Designing a minibinder against a bacterial glutathione-specific gamma-glutamylcyclotransferase

A surface of strands and loops poses a double problem: its exposed backbone needs hydrogen-bond partners when water is displaced, while its ring side chains need a matching shape. The site considered here, on a bacterial glutathione-specific gamma-glutamylcyclotransferase, is of this kind.

Target sequence: MKLTRESLLDGTFHAAVRSSLGPGVRVVTHAERAAQVEAFLARAPRRGRIWVFGFGSLIWNPAFRFVERRTARIHGFHRRFCLWARAGRGSPERPGLMLSLEPGGSCAGVAYRLAWRAAPIELDLIWRREMFTMAYRPVWTTAYTSKGPEPALAFSVNRQHERYAPGLAEAEVARLLATGSGPMGRCCDYLFDTVEHLRQLGIRDRRLESLEARVMAHGALRRAALRPARPPARAARASSRGPRRSR

Starting binder: MKKRRELEETYKALYKFLDALVKLLEDAGFMVIGIPAFPNEDDGDIELRVRVRDKASGDEYEFRIRVVR

The predicted pose of the binder on its target:
């Protein structure tokens, strides 16, 4: 299942993620989401403009519509693999890690400006994607762009959430990224895609680059690369559902 | 009065300054926890509020820097 604007809007992305998480995991309701967006906007430091800062998959797959994009740096947060991924790019059987912003330091990424009139629609979409399980906390920060500082929405880690994974050694982070897998694919590909897109923007994140090298060299990936290719079991199951799409 | 290119050059210099400042502060044992910016509409200057936590004591401080354009 791909994360797209369409799959977020029609609910198929969340249905796939929810199925992977199981029935007991609390997710944000429509009413809760609407209230959160309203409360966050009421605290905006400036009216009339909404910028959104991307530090991970938003850089290469925003899914929301925007009218302007700039490279940007924020201060007071750094990018870190500090959230368990037991859905999406991980599973209960093969957990991975997801990026978040953690307090301290600085982070380079991308700032997106929303059209003011479209902001309620696009923010609802962003909340569907980022606040689904409440593992992030929305914050107002300052995005330093080539055209000046702009107040921006960023998603920091919710340190009180059960998914928060502080204090993992770098070797353990590399192992989880190398072995993590779920319905959206391998956790290592999430890392590789993020590093590649940062490079395309001219952004050097040396910690992620070092982690990428360690993950590529990890025994689990090296052993998988030496084994014969496996048949695509999901393609076989997917074909049995295709003829009945008319409903 | 100022042309768009002059403003962009000012922001590039500010960007370099902030990168160096954050590195210096962290090397000195502080955690940088935020640098919000407050533009002054009257004169075009920008007030930066550099917020830090001393890693040893846990105490937090705020230093104000005026960016004059």
């Amino acid at each position: 299942m791909k994360l797209t604007r369409e799959s977020l809007l029609d609910g198929t992305f969340h249905a796939a993620v929810r199925s992977s998480l199981g029935p007991g995991v609390r997710v944000v309701t429509h009413a809760e989401r609407a209230a959160q967006v309203e409360a966050f906007l009421a605290r905006a430091p400036r009216r009339g403009r909404i910028w959104v800062f991307g530090f991970g998959s938003l850089i290469w797959n925003p899914a929301f519509r925007f009218v302007e994009r700039r490279t940007a740096r924020i201060h007071g947060f750094h990018r870190r693999f500090c959230l368990w991924a037991r859905a999406g790019r991980g599973s209960p059987e093969r957990p991975g890690l997801m990026l978040s912003l953690e307090p301290g330091g600085s982070c380079a990424g991308v700032a997106y400006r929303l059209a003011w009139r479209a902001a309620p629609i696009e923010l609802d979409l962003i909340w569907r994607r980022e606040m689904f399980t409440m593992a992030y906390r929305p914050v107002w920060t300052t995005a330093y762009t080539s055209k000046g500082p702009e107040p921006a929405l960023a998603f920091s880690v919710n340190r009180q959430h059960e998914r928060y994974a502080p204090g993992l050694a770098e070797a353990e982070v590399a192992r989880l990224l190398a072995t993590g897998s779920g319905p959206m694919g391998r956790c290592c590909d999430y890392l590789f895609d993020t590093v590649e897109h940062l490079r395309q923007l001219g952004i050097r994140d040396r910690r992620l680059e070092s982690l990428e090298a360690r993950v590529m060299a990890h025994g689990a990936l090296r052993r998988a690369a030496l084994r014969p290719a496996r048949p695509p079991a999901r393609a076989a199951r997917a074909s049995s559902r295709g003829p009945r799409r008319s409903r | 009065m100022k042309k768009r290119r002059e403003l962009e050059e000012t922001y590039k210099a500010l960007y370099k300054f902030l990168d160096a400042l954050v590195k210096l502060l962290e090397d000195a044992g502080f955690m940088v926890i935020g640098i919000p910016a407050f533009p002054n509409e009257d004169d075009g200057d920008i007030e930066l509020r550099v917020r830090v936590r001393d890693k040893a004591s846990g105490d937090e401080y705020e230093f104000r820097i005026r960016v004059v354009r």

Every structure and every verdict on binding comes from prediction, not measurement.

In the binder's first helix, Y11 lies against target K147, G148 and P149, while Y15, L18 and V22 together cover target Y144 and H75. Binder D19 forms a salt bridge with target R73. The backbones of binder V32, I35 and A37 hydrogen-bond to target G105, Y144 and T142, respectively. Each mutant is compared with the baseline, the best design up to that point.

The first mutant combines M31Q, V32D and A37L, and is far less likely to bind, by the model. In the baseline, these strand residues contact target G104, G105, T142 and P149; the mutant cannot be placed reliably. A charge beside a backbone hydrogen bond or extra bulk near target P149 could be responsible, but the changes cannot be separated.

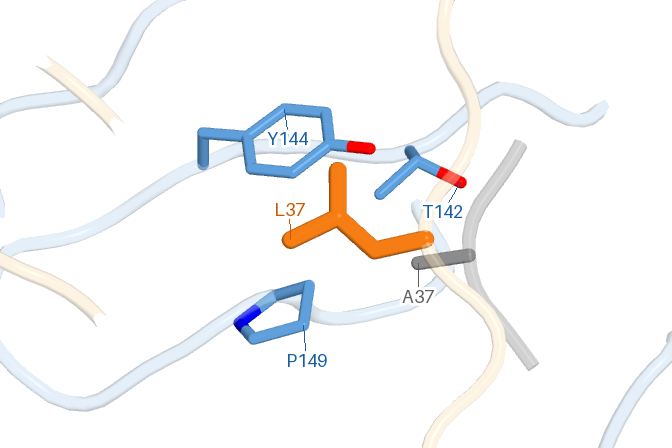
A37L, overlaid on the baseline pose, with the old side chain in gray, the new one in orange and target T142, Y144 and P149 in blue. The close-ups each come from a single predicted structure, whose polar contacts are dashed; only those that persist from model to model count as bonds in the text.

With E8Q, in the first helix, predicted affinity increases. The glutamate only grazes target S146 and K147, and the glutamine has no lasting contact with the target. The change removes a negative charge at nearly constant size, but the contacts do not explain the gain. Q8 is carried forward in the new baseline.

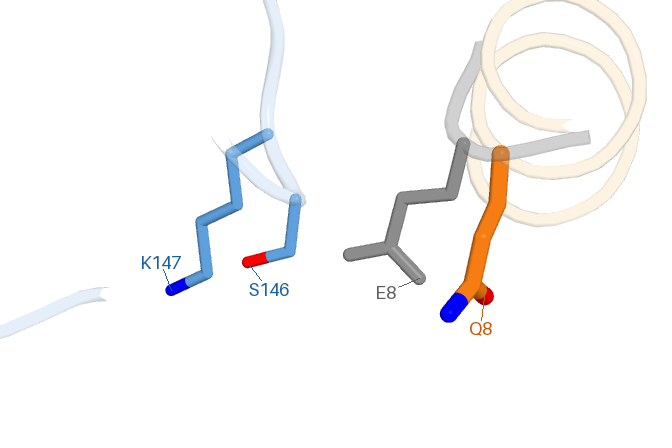
E8Q beside target S146 and K147.

The loop change I35Y is computed to be strongly unfavorable. Isoleucine rests against target H75 and Y144 while its backbone hydrogen-bonds to Y144. With tyrosine, no dependable complex emerges. The long, rigid ring is probably hard to accommodate where the binder's backbone approaches so closely.

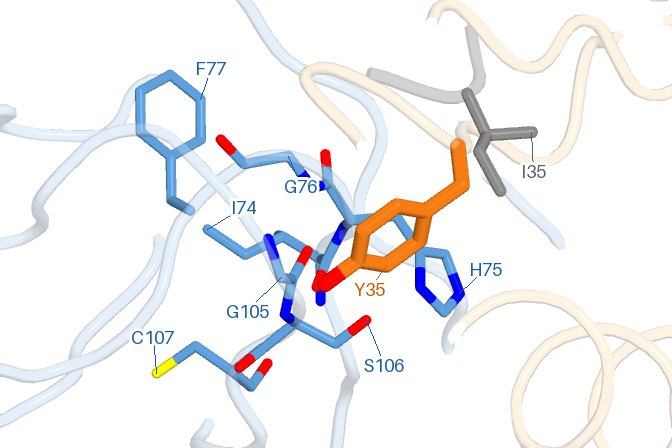
I35Y on the baseline pose, with target residues including H75, G76, G105 and S106.

For P39M, in the second strand, the predicted effect is negative. Neither residue keeps in contact with the target, so the interface offers no direct explanation. Proline restricts backbone rotation, and its loss may loosen this part of the binder.

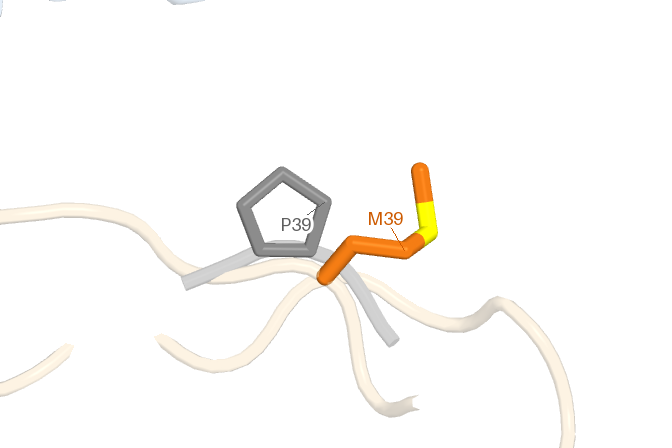
P39M, with no target residue near enough to be drawn.

Together, Y15S, A37L and L48T are predicted to be very harmful. Baseline Y15 lies on target Y144 and T145 and hydrogen-bonds to the T145 backbone; L48, in the third strand, also meets Y144, and A37 meets P149. The mutant has no convincing docked position. Smaller polar residues may uncover Y144, although A37L could account for the loss as well.

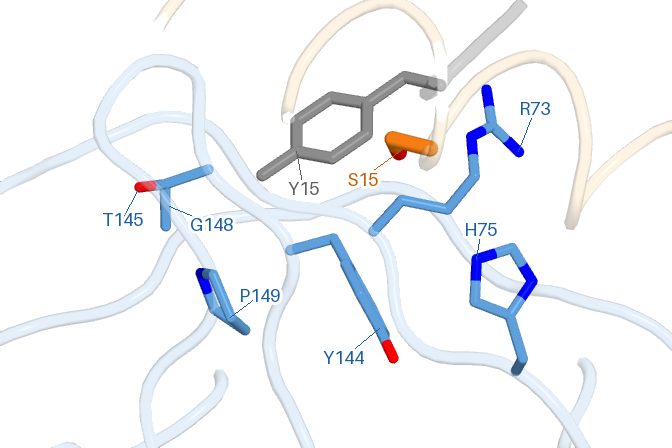
Y15S, with target residues including H75, Y144, T145 and P149.

Predicted affinity decreases sharply with I35E. Isoleucine's fit against target H75 and Y144 gives way to an uncertain placement of the whole binder. A carboxylate is costly to strip of water, and these rings probably offer too little in return.

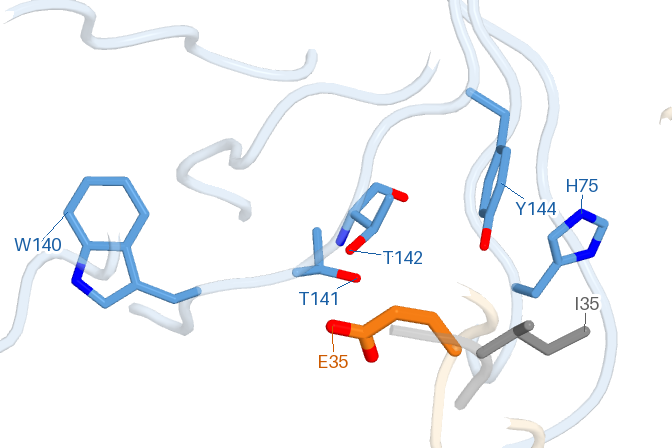
I35E on the baseline pose, with target residues including H75, T142 and Y144.

The change A37G, in the second strand, is predicted to be harmless, with no clear gain. Glycine keeps the backbone hydrogen bond to target T142 but loses alanine's contact with P149. Meanwhile binder F38 gains a contact with target P45, which may offset the loss. The baseline retains alanine.

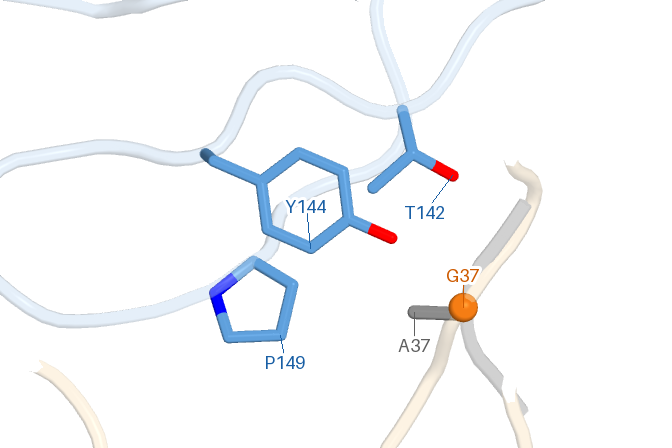
A37G beside target T142, Y144 and P149.

The L48M mutant is about as likely to bind as the baseline, by the model. Leucine sits against target Y144, whereas methionine only brushes it. A flexible nonpolar chain of similar size seems an adequate substitute, but it brings no advantage and is not kept.

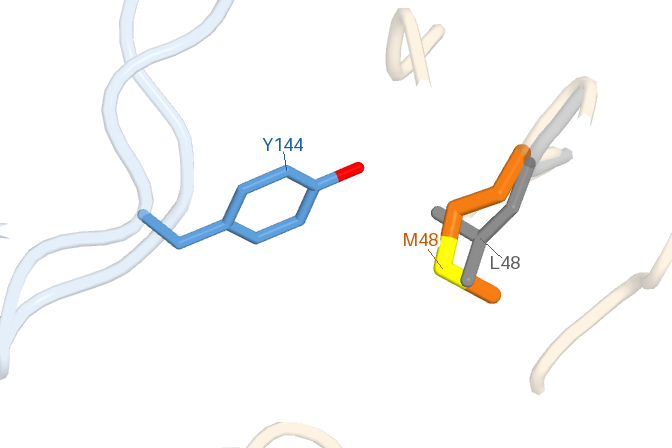
L48M next to target Y144.

For A37T, the predicted effect is strongly negative. Alanine places a methyl group against target P149 while its backbone bonds to T142; threonine leaves no trustworthy arrangement of the two proteins. Since glycine is tolerated on this same baseline, crowding by the branched side chain is a plausible cause.

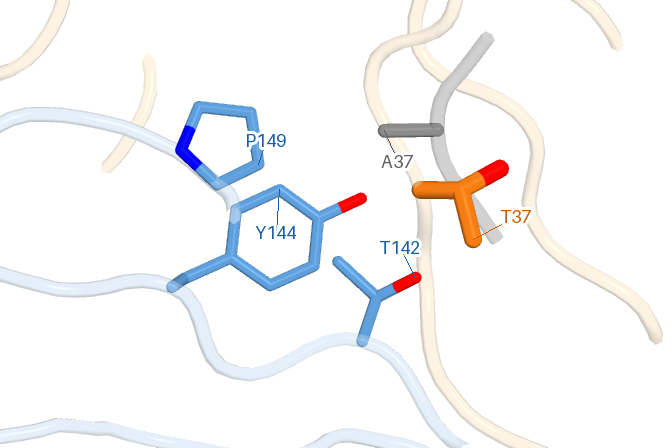
A37T on the baseline pose, near target T142, Y144 and P149.

The combination of Y11R, Y15G and L48D is computed to be highly unfavorable. The original residues cover target Y144, T145 and the stretch from K147 to P149, and the mutant finds no well-defined position. Lost aromatic surface, a helix weakened by glycine and a charge in place of leucine could all contribute.

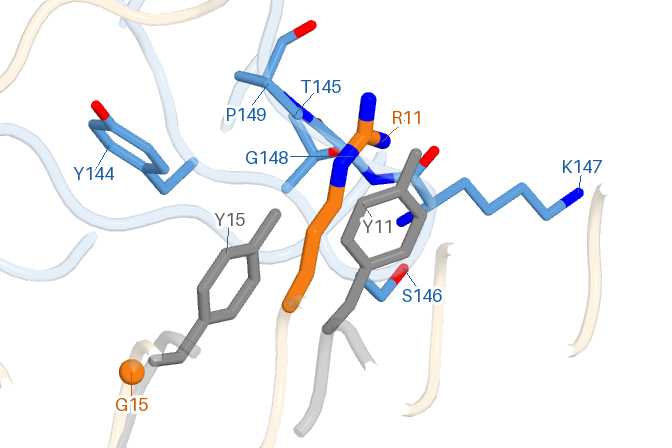
Y11R and Y15G on the baseline pose, along target Y144 to P149.

With L48F, predicted affinity decreases. Although larger than leucine, phenylalanine makes only glancing contact with target Y144, and binder I46 loses its contact with target P149. Methionine also touches Y144 lightly without penalty, so the likelier problem is that the rigid ring disturbs neighboring packing.

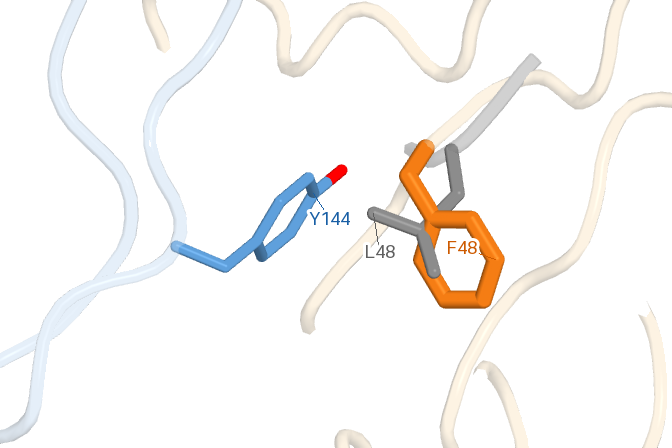
L48F next to target Y144.

A mutant carrying E26L, I33A and A37I is less likely to bind, by the model. Helix position 26 loses its hydrogen bond to the target G105 backbone, while strand position 33 still just skims target H75 and G76. I37 touches target P149 but lacks the bond to T142. Binder Y11, Y15 and D19 also lose packing against target K147, T145 and R73, respectively, although Q8 gains a hydrogen bond to the K147 backbone. The pattern suggests a shifted binder, with no single change identifiable as the cause.

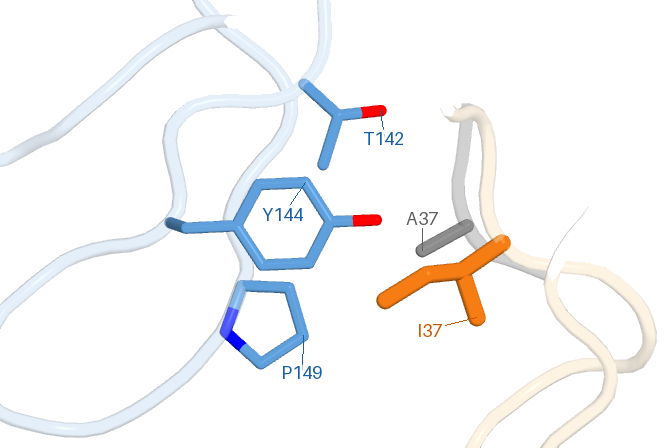
A37I beside target T142, Y144 and P149.

The changes V22S, I35W and P36L are jointly predicted to be very harmful. In the baseline, V22 and I35 lie against target H75, I35 also meets Y144, and P36 lightly touches T142 and Y144. The mutant's contacts cannot be assigned with confidence. Tryptophan may crowd the site as tyrosine seems to, though the other changes could matter too.

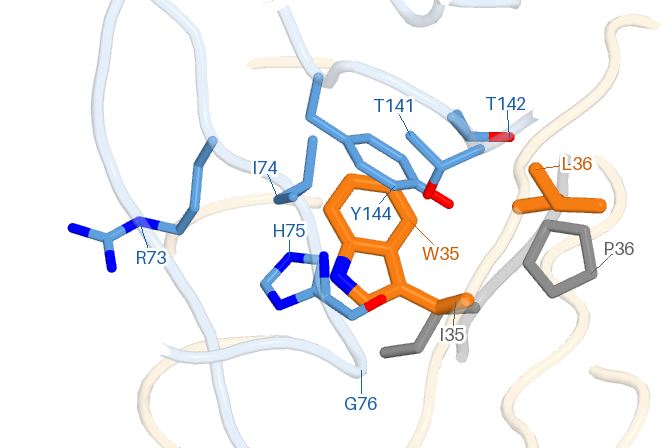
I35W and P36L on the baseline pose, with target residues including H75, T142 and Y144.

When L18F, V22L and I35Y are combined, predicted affinity decreases steeply. Each enlarges a side chain that touches target H75, and no credible complex results. Overfilling is a reasonable inference, but I35Y alone has a similar effect, so little can be learned about the two helix changes.

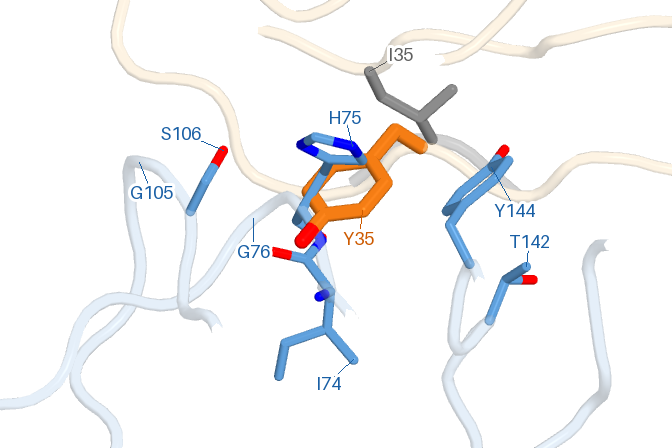
I35Y on the baseline pose, with target residues including H75, G105, T142 and Y144.

The change I35L is computed to be unfavorable. Leucine preserves the contact with target H75 and the backbone hydrogen bond to Y144, but no longer packs against Y144; binder I46 also parts from target P149. Because leucine and isoleucine are isomers, the position of the branch appears to matter.

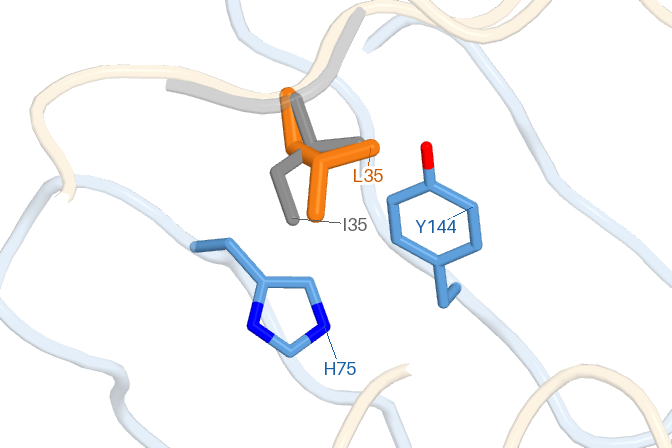
I35L with target H75 and Y144.

For L18S, F38R and D45T together, the predicted effect is positive. Serine keeps leucine's contacts with target H75 and Y144 and adds a hydrogen bond to H75. Binder L14 now reaches target Y144 and P149, and Y15 reaches S146, although Y15 loses its bond to the T145 backbone and I46 its contact with P149. The small hydroxyl side chain may suit the histidine's ring nitrogens while letting the helix settle differently. Strand positions 38 and 45 have no persistent target contact before or after, but they alter the binder's charge, so serine cannot take sole credit. All three changes enter the baseline.

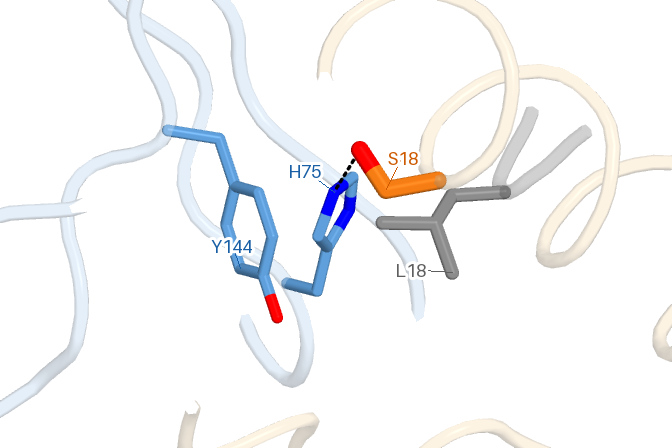
L18S with target H75 and Y144.

On this baseline, A37G is predicted to be harmful. Alanine's backbone hydrogen bond to target T142 and its packing against P149 both disappear, leaving only faint contact with T142, Y144 and P149. On the earlier baseline glycine keeps that bond, which suggests that its flexibility is tolerable only when the surroundings hold the strand in place. Alanine stays.

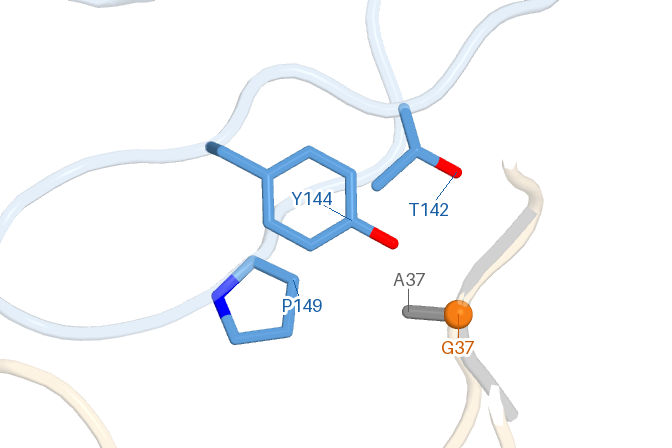
A37G near target T142, Y144 and P149.

The best design overall carries E8Q, L18S, F38R and D45T. It is far more likely to bind than the starting design, by the model, and its interface is predicted with confidence.

Final binder: MKKRRELQETYKALYKFSDALVKLLEDAGFMVIGIPARPNEDDGTIELRVRVRDKASGDEYEFRIRVVR

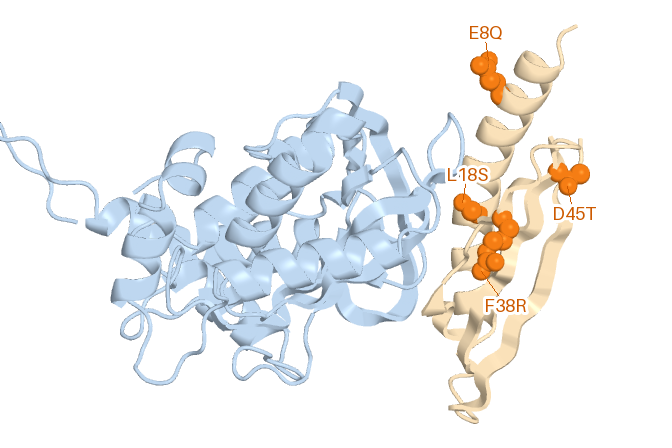
The whole final complex, with the target in pale blue, the binder in pale orange and the side chains changed from the start as orange spheres.

The predictions favor a binder that covers target H75, Y144 and P149 while hydrogen-bonding through its own backbone at positions 32, 35 and 37. The clearest preferences are isoleucine at 35, where even leucine falls short, and alanine at 37, where glycine is tolerated only in one setting. Position 48 suits a medium-sized nonpolar chain, leucine or methionine. The favored helix presents Y11, L14, Y15 and V22 for packing, D19 opposite target R73, and a small hydrogen-bonding serine at 18 beside target H75, though none of these is varied alone. Glutamine is preferred to glutamate at 8, and proline to methionine at 39, for reasons the contacts leave open. The predictions argue against aromatic or acidic residues at 35, side chains larger than alanine at 37, phenylalanine at 48, and combinations that strip the nonpolar cover from target Y144.